# Fitting a minibinder to a DUF1642 protein

The surface our binder covers is a patch of strands and flanking loops, mixing hydrophobic and polar side chains, on a DUF1642 domain-containing protein from Terrisporobacter. Every structure and binding effect here is computed; none is measured.

Target sequence, possibly one domain of the protein: MNKSDLKDGMVVTIRGGQQCILIERNLFKNNFTLNSTLFDYNEDLTHKKNKNNDIVKVFGIGKLKELWEREEVDWSKVPVGTKVKVSDDEIEWFNAYFIKKSSPITAFYVISAEGKLSDWSYCKLAEKPKEEVTFYDIDKEMHQYCYDHSEMCNRKCDTCGIKYILANYNLTRKDNK

Starting binder, 63 residues: QITAENLFRVRLSLIEIRERNKKAGKSKEEILTEEDIRSVIMKYAGVNPPPKIIKALAKIYRQ

This is the structural model for those sequences.
């Protein structure tokens, strides 16, 4: 869901918990006073100046069920030892291994690559897990690649660019537990 | 909690008025009048909205 997908009459929930209705590029509170304008939003629906105005849910015109919800990490369910990136300024990020998030004062406790315990103001998963794909999905993409490059094909797949198909996926064998 | 749901109550009431009037065979402008919109907003939000807001909502919900 991008800012360009928003239409008049849609309702949003902002990170602060308030709901707003979109009318003519403006977000109005439930008492129809101005909350914010779309000019102050990035294309990813984050607010340029105030994180509490970040849009976290979008509802269609006249729909009670949400059309979109911002994916947020539930840190209480993140296993200890998960690879993360940490920061105090959201500009410079460091690799670490997750231990816990504290409450009510937010601090992310991690172990650095050197094995030292430290705490940080910000944390994110080191990378999004790639979507799990079936063999048939990969096979279909490989056939399309071969079709598109058939005039350049030398029949030597071990030196072929088709290997880049696998580079787009994290392929792991599931353990039988 | 109740105040957080005022926008849904307004939207549901506008849709209910529209659908009732469509079943009655009323024209596009009669299915949801500007006075209907003002009355619903005053009922649930306690405000008399500016005419520009009412006209925008009429354009949105008269479909």
């Amino acid at each position: 869901m991008n800012k360009s997908d928003l239409k008049d009459g849609m309702v949003v929930t902002i990170r602060g918990g308030q709901q707003c209705i979109l009318i003519e590029r403006n977000l109005f509170k439930n008492n129809f006073t101005l909350n914010s304008t779309l000019f102050d939003y990035n294309e990813d629906l984050t607010h340029k100046k105030n994180k509490n105005n970040d849009i976290v849910k979008v509802f269609g015109i006249g729909k009670l069920k949400e059309l979109w919800e911002r994916e947020e990490v539930d840190w209480s369910k993140v296993p200890v030892g998960t690879k993360v990136k940490v920061s105090d300024d959201e500009i410079e990020w460091f690799n670490a291994y997750f231990i816990k998030k504290s409450s009510p004062i937010t601090a992310f406790y991690v172990i650095s690559a050197e094995g030292k315990l430290s705490d940080w103001s910000y944390c994110k998963l080191a990378e999004k897990p790639k979507e799990e794909v079936t063999f048939y999905d990969i096979d279909k993409e490989m056939h399309q690649y071969c079709y598109d490059h058939s005039e350049m094909c030398n029949r030597k797949c071990d030196t072929c660019g088709i290997k880049y198909i696998l580079a787009n996926y994290n392929l792991t064998r599931k353990d039988n537990k | 909690q109740i105040t957080a749901e005022n926008l849904f109550r307004v939207r549901l009431s506008l849709i209910e008025i529209r659908e009732r009037n469509k079943k009655a065979g009323k024209s596009k402008e009669e299915i949801l009048t500007e006075e209907d919109i003002r009355s619903v907003i005053m009922k649930y939000a306690g405000v008399n909205p500016p005419p520009k807001i009412i006209k925008a909502l009429a354009k949105i919900y008269r479909q």

The binder's first helix sets Leu7 and Phe8 against a patch including target Gln19, Ile21, Phe59 and Leu64. Its second helix meets target Phe32, and its third lies over target Ile23. Below, target residues are labelled as such, and all others belong to the binder. The starting design is our current lead.

## Round 1

Does Ala4Val + Glu5Asp + Leu7Met + Ile53Val make the modelled association less stable?

Result: No, predicted stability is about the same, so the lead stays. Met7 keeps target Ile21 and Phe32 but releases target Gln19 and Cys20, and the shorter Val53 loses target Ile23. In the opening loop, Val4 reaches target Glu141 and Asp5 meets target Gln19. Gains and losses may cancel.

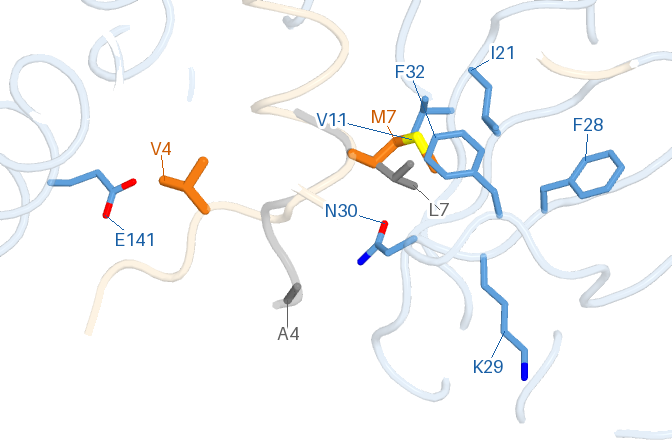
Leu7Met and Ala4Val, old binder overlaid on the new pose, with old side chains gray, new ones orange, and target residues including Ile21, Phe32 and Glu141 blue. The close-ups each come from a single predicted structure, whose polar contacts are dashed; the description keeps to bonds found in a majority of the models.

## Round 2

If only predicted improvements count, does Lys22Ile + Ile31Leu + Tyr44His + Tyr61Phe qualify?

Result: It doesn't; predicted binding is flat. The first three positions make no lasting target contact before or after. In helix 3, Phe61 rests on target Ile61 as tyrosine does, suggesting that the hydroxyl is dispensable.

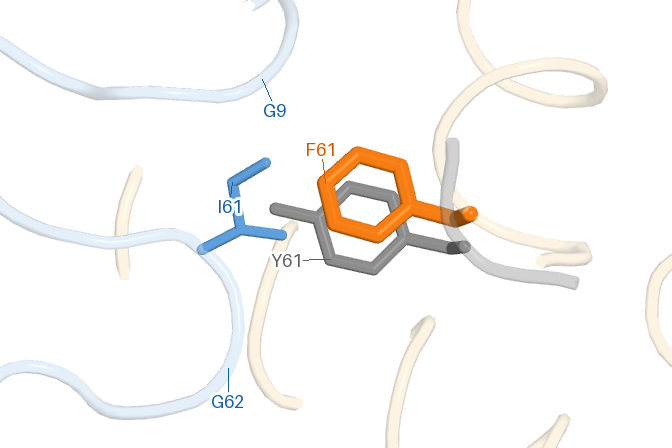
Tyr61Phe beside target Gly9, Ile61 and Gly62.

## Round 3

What does Glu5Asn do to predicted binding?

Result: It leaves predicted binding essentially unchanged. Glu5 only grazes target Gln19, whereas Asn5 lies against it and forms a hydrogen bond. Such a bond may earn little because both partners could bond to water instead.

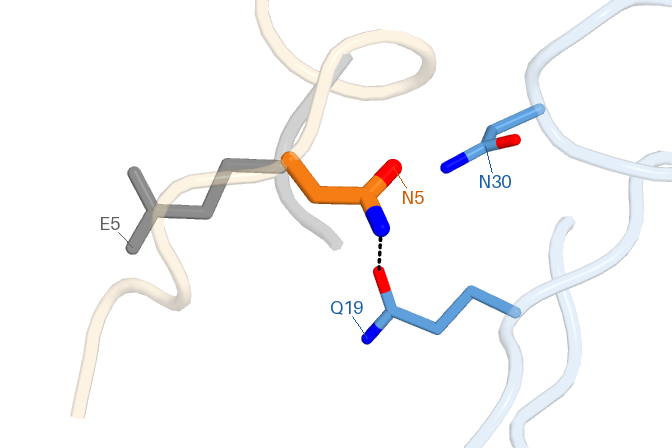
Glu5Asn with target Gln19 and Asn30.

## Round 4

True or false: Glu5Asn + Leu12Ile + Glu19Asp + Tyr61Phe is predicted to bind less tightly than the current lead?

Result: False; it is predicted to bind more tightly, and all four substitutions carry forward. In helix 1, Ile12 trades target Leu64 for target Tyr145 and Gly161. Arg9 gains a salt bridge to target Asp148, and Arg11 adds contacts with target Gly9 and Ile21. Asn5 only brushes target Gln19, Asp19 stays off the interface, and Phe61 keeps target Ile61. Position 12 changes its contacts most, but no variant isolates its contribution.

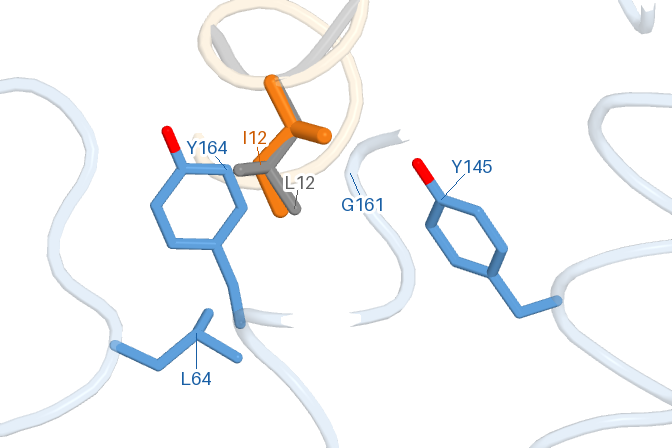
Leu12Ile, old binder overlaid on the new pose, with target Leu64, Tyr145, Gly161 and Tyr164.

## Round 5

Weaker or stronger in prediction: the binder with Leu7Asn + Ile15Leu + Ile17Lys + Leu57Ala?

Result: Far weaker in prediction, with no reliable binding arrangement. In the lead, Leu7 nestles against target Cys20, Ile21 and Phe32, Ile17 meets target Met152, and Leu57 covers target Ile23, while Ile15 is peripheral. Making the first two polar and shortening the third plausibly strips away hydrophobic packing, though we cannot divide the blame.

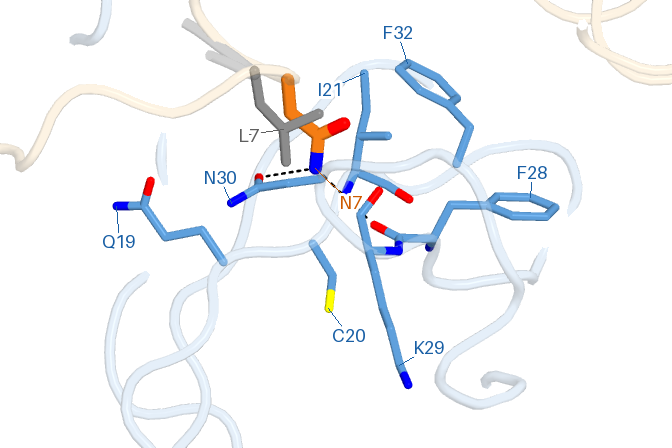
Leu7Asn among target Gln19, Cys20, Ile21 and Phe32.

## Round 6

Does Phe8Tyr make the modelled association less stable?

Result: Yes, predicted stability falls, and Phe8 stays. Phenylalanine contacts target Val11, Gln19, Phe59 and Leu64; tyrosine retains only the last. The salt bridge from Arg9 to target Asp148 also disappears. The only addition is a hydroxyl, so we can infer that this largely hydrophobic site lacks room or a bonding partner for it.

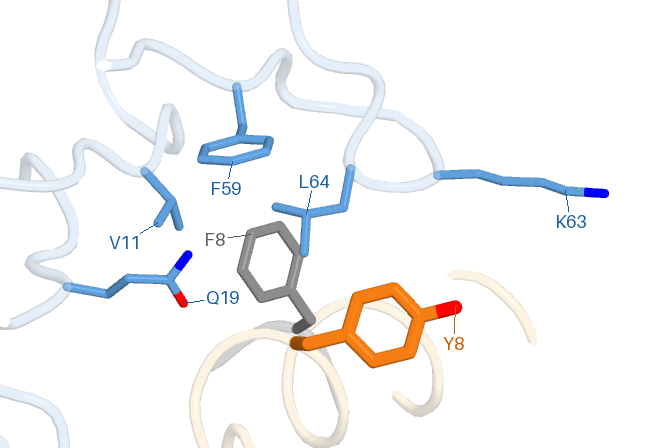
Phe8Tyr with target Val11, Gln19, Phe59 and Leu64.

## Round 7

Does Leu7Ala + Phe8Tyr + Leu57Tyr + Phe61Met qualify as a predicted improvement?

Result: It doesn't; predicted binding drops sharply, and the binder shifts. Ala7 scarcely reaches the target, Tyr8 again holds only target Leu64, and Met61 loses target Ile61. The bulkier Tyr57 leaves target Ile23 for target Ile21 and Phe32. The loss exceeds that of Phe8Tyr alone, suggesting that the other substitutions together add damage.

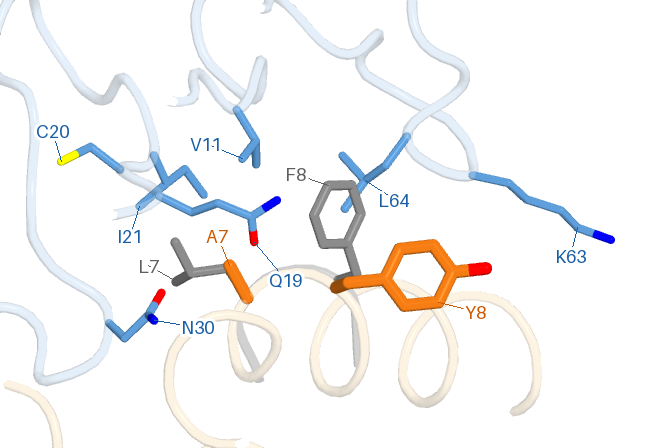
Leu7Ala and Phe8Tyr with target Val11, Ile21, Asn30 and Leu64.

## Round 8

How does Asn6Lys affect computed binding?

Result: Computed binding hardly changes. Asn6, in helix 1, hydrogen-bonds to the backbone of target Asn30. Lysine loses that bond but still leans on the residue, and Ser13 loses its bond to target His149. Neither bond appears essential.

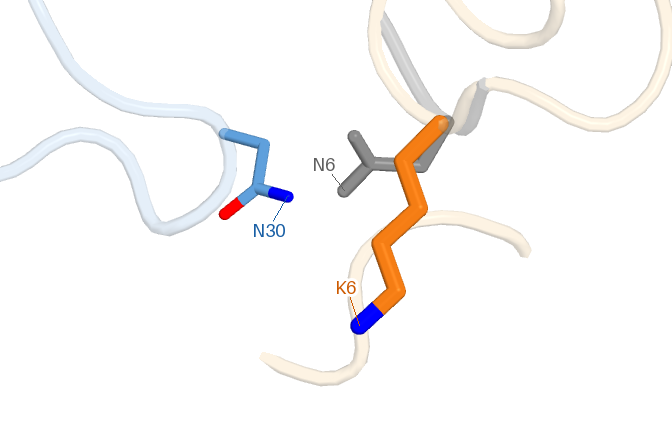
Asn6Lys next to target Asn30.

## Round 9

True or false: Arg11Ser is expected to bind less tightly than the current lead?

Result: False; expected binding is tighter, and Ser11 joins the lead. From helix 1, arginine hydrogen-bonds to the backbone of target Gly9, Gly60 and Lys63, while serine only skims the surface. Yet its neighbours gain: Phe8 reaches target Lys63, Ile12 target Gly62, and Ile15 target Ile61, as contacts with target Tyr145, Asp148 and His149 lapse. Removing a bulky charge from beside target Val11 and Ile21 may let the helix settle better.

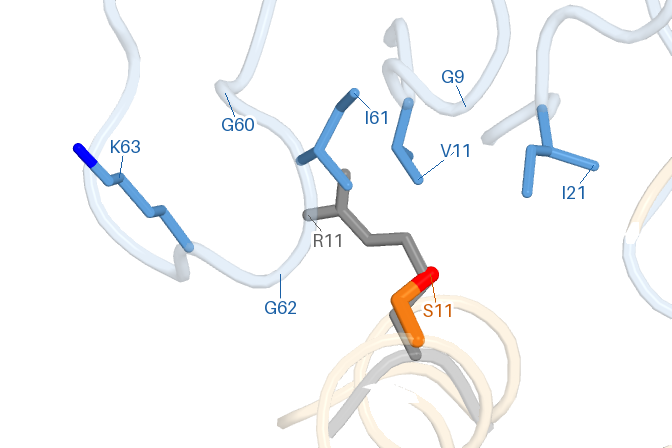
Arg11Ser with target Gly9, Val11, Ile21 and Gly60 through Lys63.

## Round 10

Is modelled binding weaker or stronger with Asn5Ser?

Result: Neither; modelled binding is similar, and Asn5 stays. The shorter serine gives up the hydrogen bond to target Gln19, and Ile53 slips off target Phe32. As in round 3, that bond seems worth little.

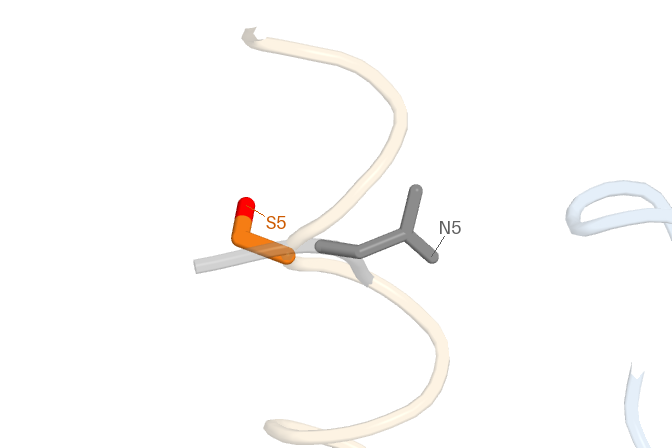
Asn5Ser, old binder overlaid on the new pose, with no target residue near enough to draw.

## Round 11

Does Asn5Asp + Leu7Val + Phe8Tyr + Ile60Thr destabilize the predicted association?

Result: Yes, predicted stability falls greatly, leaving no trustworthy pose to inspect. In the lead, Asn5 bonds to target Gln19, Leu7 and Phe8 cover the strands, and Ile60 touches target Asp8, Gly9 and Ile23. Shortening Leu7 while adding hydroxyls at positions 8 and 60 probably disturbs several hydrophobic contacts at once.

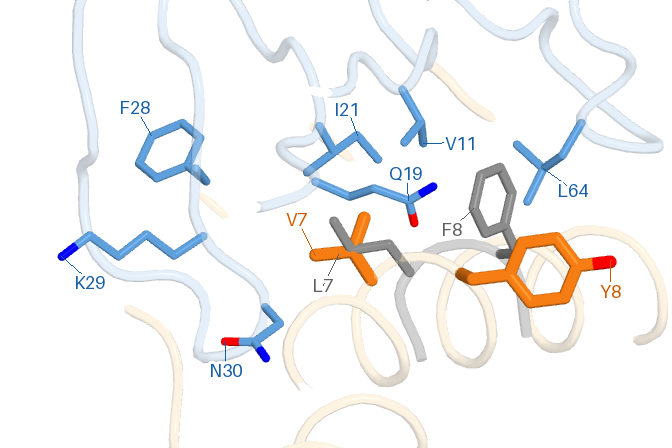
Leu7Val and Phe8Tyr with target Val11, Gln19, Ile21 and Leu64.

## Round 12

With room only for predicted gains, does Asn5Asp make the cut?

Result: It doesn't; predicted binding is level. Like serine, aspartate loses the hydrogen bond to target Gln19 without evident cost. This points to the other three substitutions as the source of the loss in round 11.

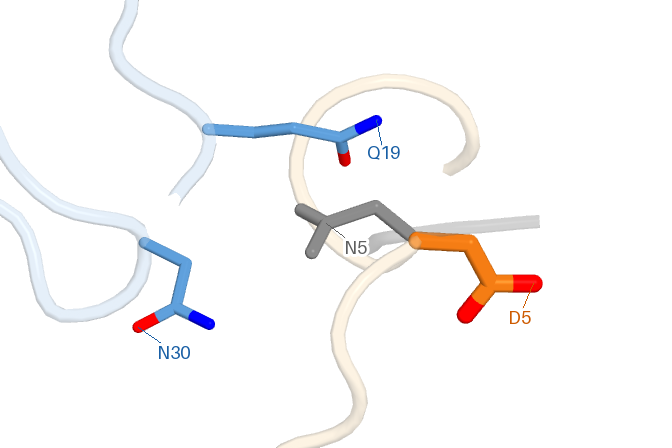
Asn5Asp near target Gln19 and Asn30.

## Round 13

What does Phe8Met + Ala45Asp + Ile60Leu + Phe61Met do to modelled binding?

Result: It severely impairs modelled binding, and the binder cannot be placed with confidence. Two aromatic rings disappear, Ile60 changes shape beside target Ile23, and a charge replaces Ala45, which rests on target Phe32 from helix 2. Burying a carboxylate against a ring is usually costly, but any of the four could contribute.

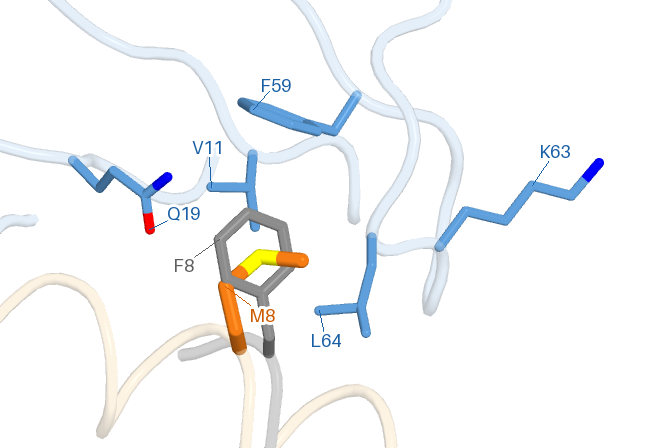
Phe8Met with target Val11, Phe59, Lys63 and Leu64.

## Round 14

True or false: Ile60Thr is computed to bind less tightly than the current lead?

Result: True, computed binding is weaker. From helix 3, isoleucine spans target Asp8, Gly9 and Ile23, while threonine keeps only the first. Both branch near the backbone, but threonine is smaller and polar, so lost hydrophobic reach is the likely cause.

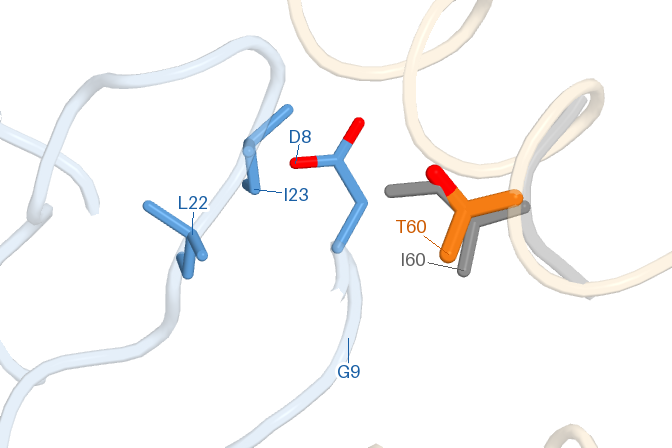
Ile60Thr with target Asp8, Gly9, Leu22 and Ile23.

## Round 15

Weaker or stronger in prediction: the binder with Asn6Pro?

Result: Stronger in prediction, and Pro6 carries forward. Proline stays against target Asn30 without the backbone hydrogen bond. Around it, Ile2 gains target Phe59, Asn5 bonds to target Asn30 and Leu7 reaches target Lys29, although Phe8 leaves target Gln19. Proline often suits the start of a helix, and its rigidity may organize this end of the binder.

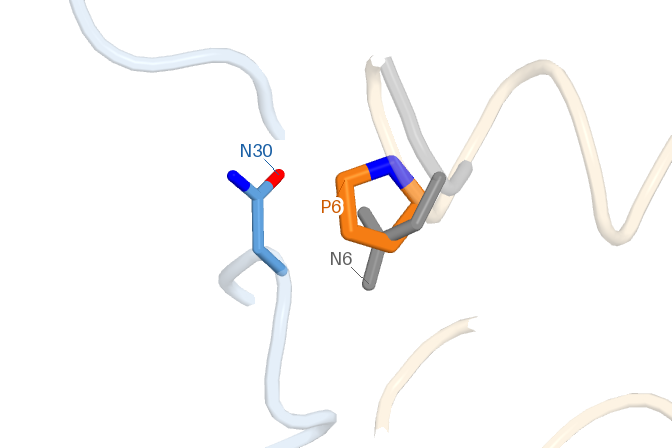
Asn6Pro next to target Asn30.

## Round 16

Does Phe8Ile + Ile12Ser + Ile15Met + Leu57Lys make the computed complex less stable?

Result: Yes, it is computed to be far less stable, and no dependable pose emerges. The lead's Phe8, Ile12 and Ile15 line the target loop from Ile61 to Leu64, while Leu57 meets target Ile23. Reshaping that hydrophobic face and adding a charge at position 57 may undermine helices 1 and 3 together.

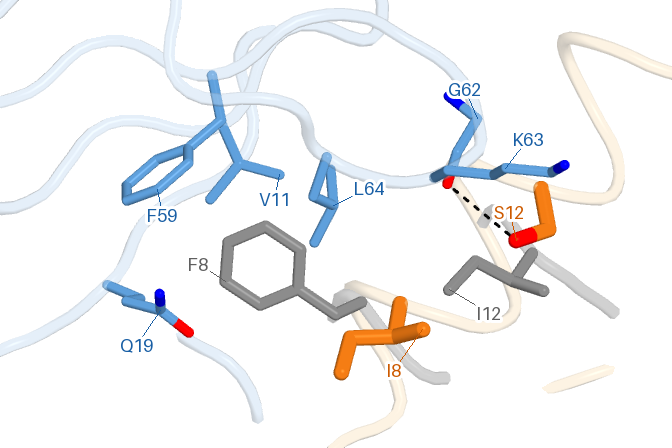
Phe8Ile and Ile12Ser with target Val11, Phe59, Gly62 and Leu64.

## Round 17

Does Asn5Gln + Phe8Lys + Ala56Lys + Ile60Tyr earn a place as a predicted improvement?

Result: It doesn't; predicted binding goes down. Lys56 forms a salt bridge with target Glu24, Tyr60 bonds to that residue's backbone, and Lys8 bonds to the backbone of target Leu64. However, position 8 loses target Val11 and Lys63, Gln5 lacks asparagine's hydrogen bonds, and Ala45 leaves target Phe32. The new polar contacts apparently cannot repay these losses.

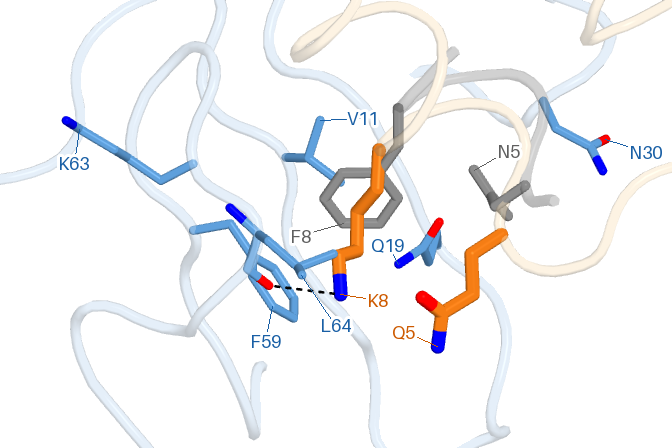
Phe8Lys and Asn5Gln with target Gln19, Asn30, Phe59 and Leu64.

## Round 18

What is Leu57Met expected to do to binding?

Result: Expected binding stays about the same, so Leu57 remains. The flexible methionine keeps target Ile23 and extends to target Ile21 and Phe32. The contacts do not explain why this wider reach brings no benefit.

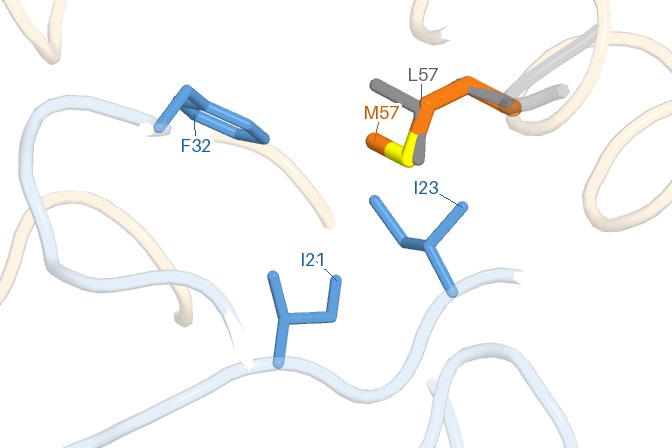
Leu57Met with target Ile21, Ile23 and Phe32.

## Round 19

True or false: Phe8Met + Val47Tyr + Leu57Ala + Ile60Ala is predicted to bind less tightly than the current lead?

Result: True, predicted binding is much weaker. Met8 retains most of phenylalanine's partners, and Tyr47, in a loop, adds target Phe32. The two alanines, however, leave target Ile23 with little cover, and position 60 also loses target Gly9. This echoes round 14, though the missing ring at position 8 may matter too.

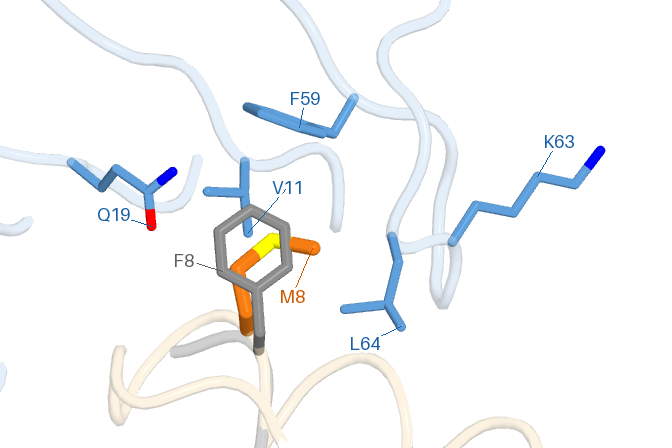
Phe8Met among target Val11, Gln19, Phe59 and Leu64.

## What this target wants

The best design is the lead from round 15, predicted to bind far better than the start. It carries Glu5Asn + Asn6Pro + Arg11Ser + Leu12Ile + Glu19Asp + Tyr61Phe.

Final sequence: QITANPLFRVSISLIEIRDRNKKAGKSKEEILTEEDIRSVIMKYAGVNPPPKIIKALAKIFRQ

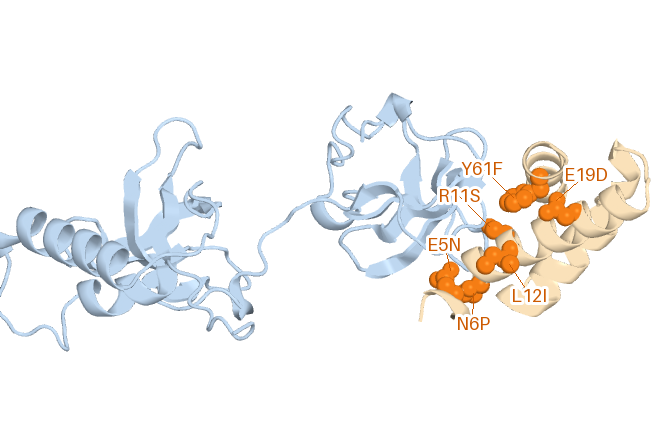
The whole final complex, target pale blue and binder pale orange, with side chains that differ from the start as orange spheres.

The predictions favor a closely fitted hydrophobic face. On helix 1, that means leucine at 7 against target Ile21 and Phe32, and phenylalanine at 8 against target Val11, Phe59 and Leu64, supported by Ile12 and Ile15. On helix 3, it means isoleucine at 60 and leucine or methionine at 57 over target Ile23, with Phe61 on target Ile61. Ile41 and Ala45 cover target Phe32. Single substitutions show the importance of positions 8 and 60; the rest is largely inferred from contacts and combined changes.

Beside these anchors, the predictions favor proline at 6 and a small serine over arginine at 11, while position 5 accepts several polar side chains. They disfavor tyrosine at 8, threonine at 60, and combinations that cut the anchors to alanine or make them polar. Avoid giving up that packing for an extra hydrogen bond or salt bridge.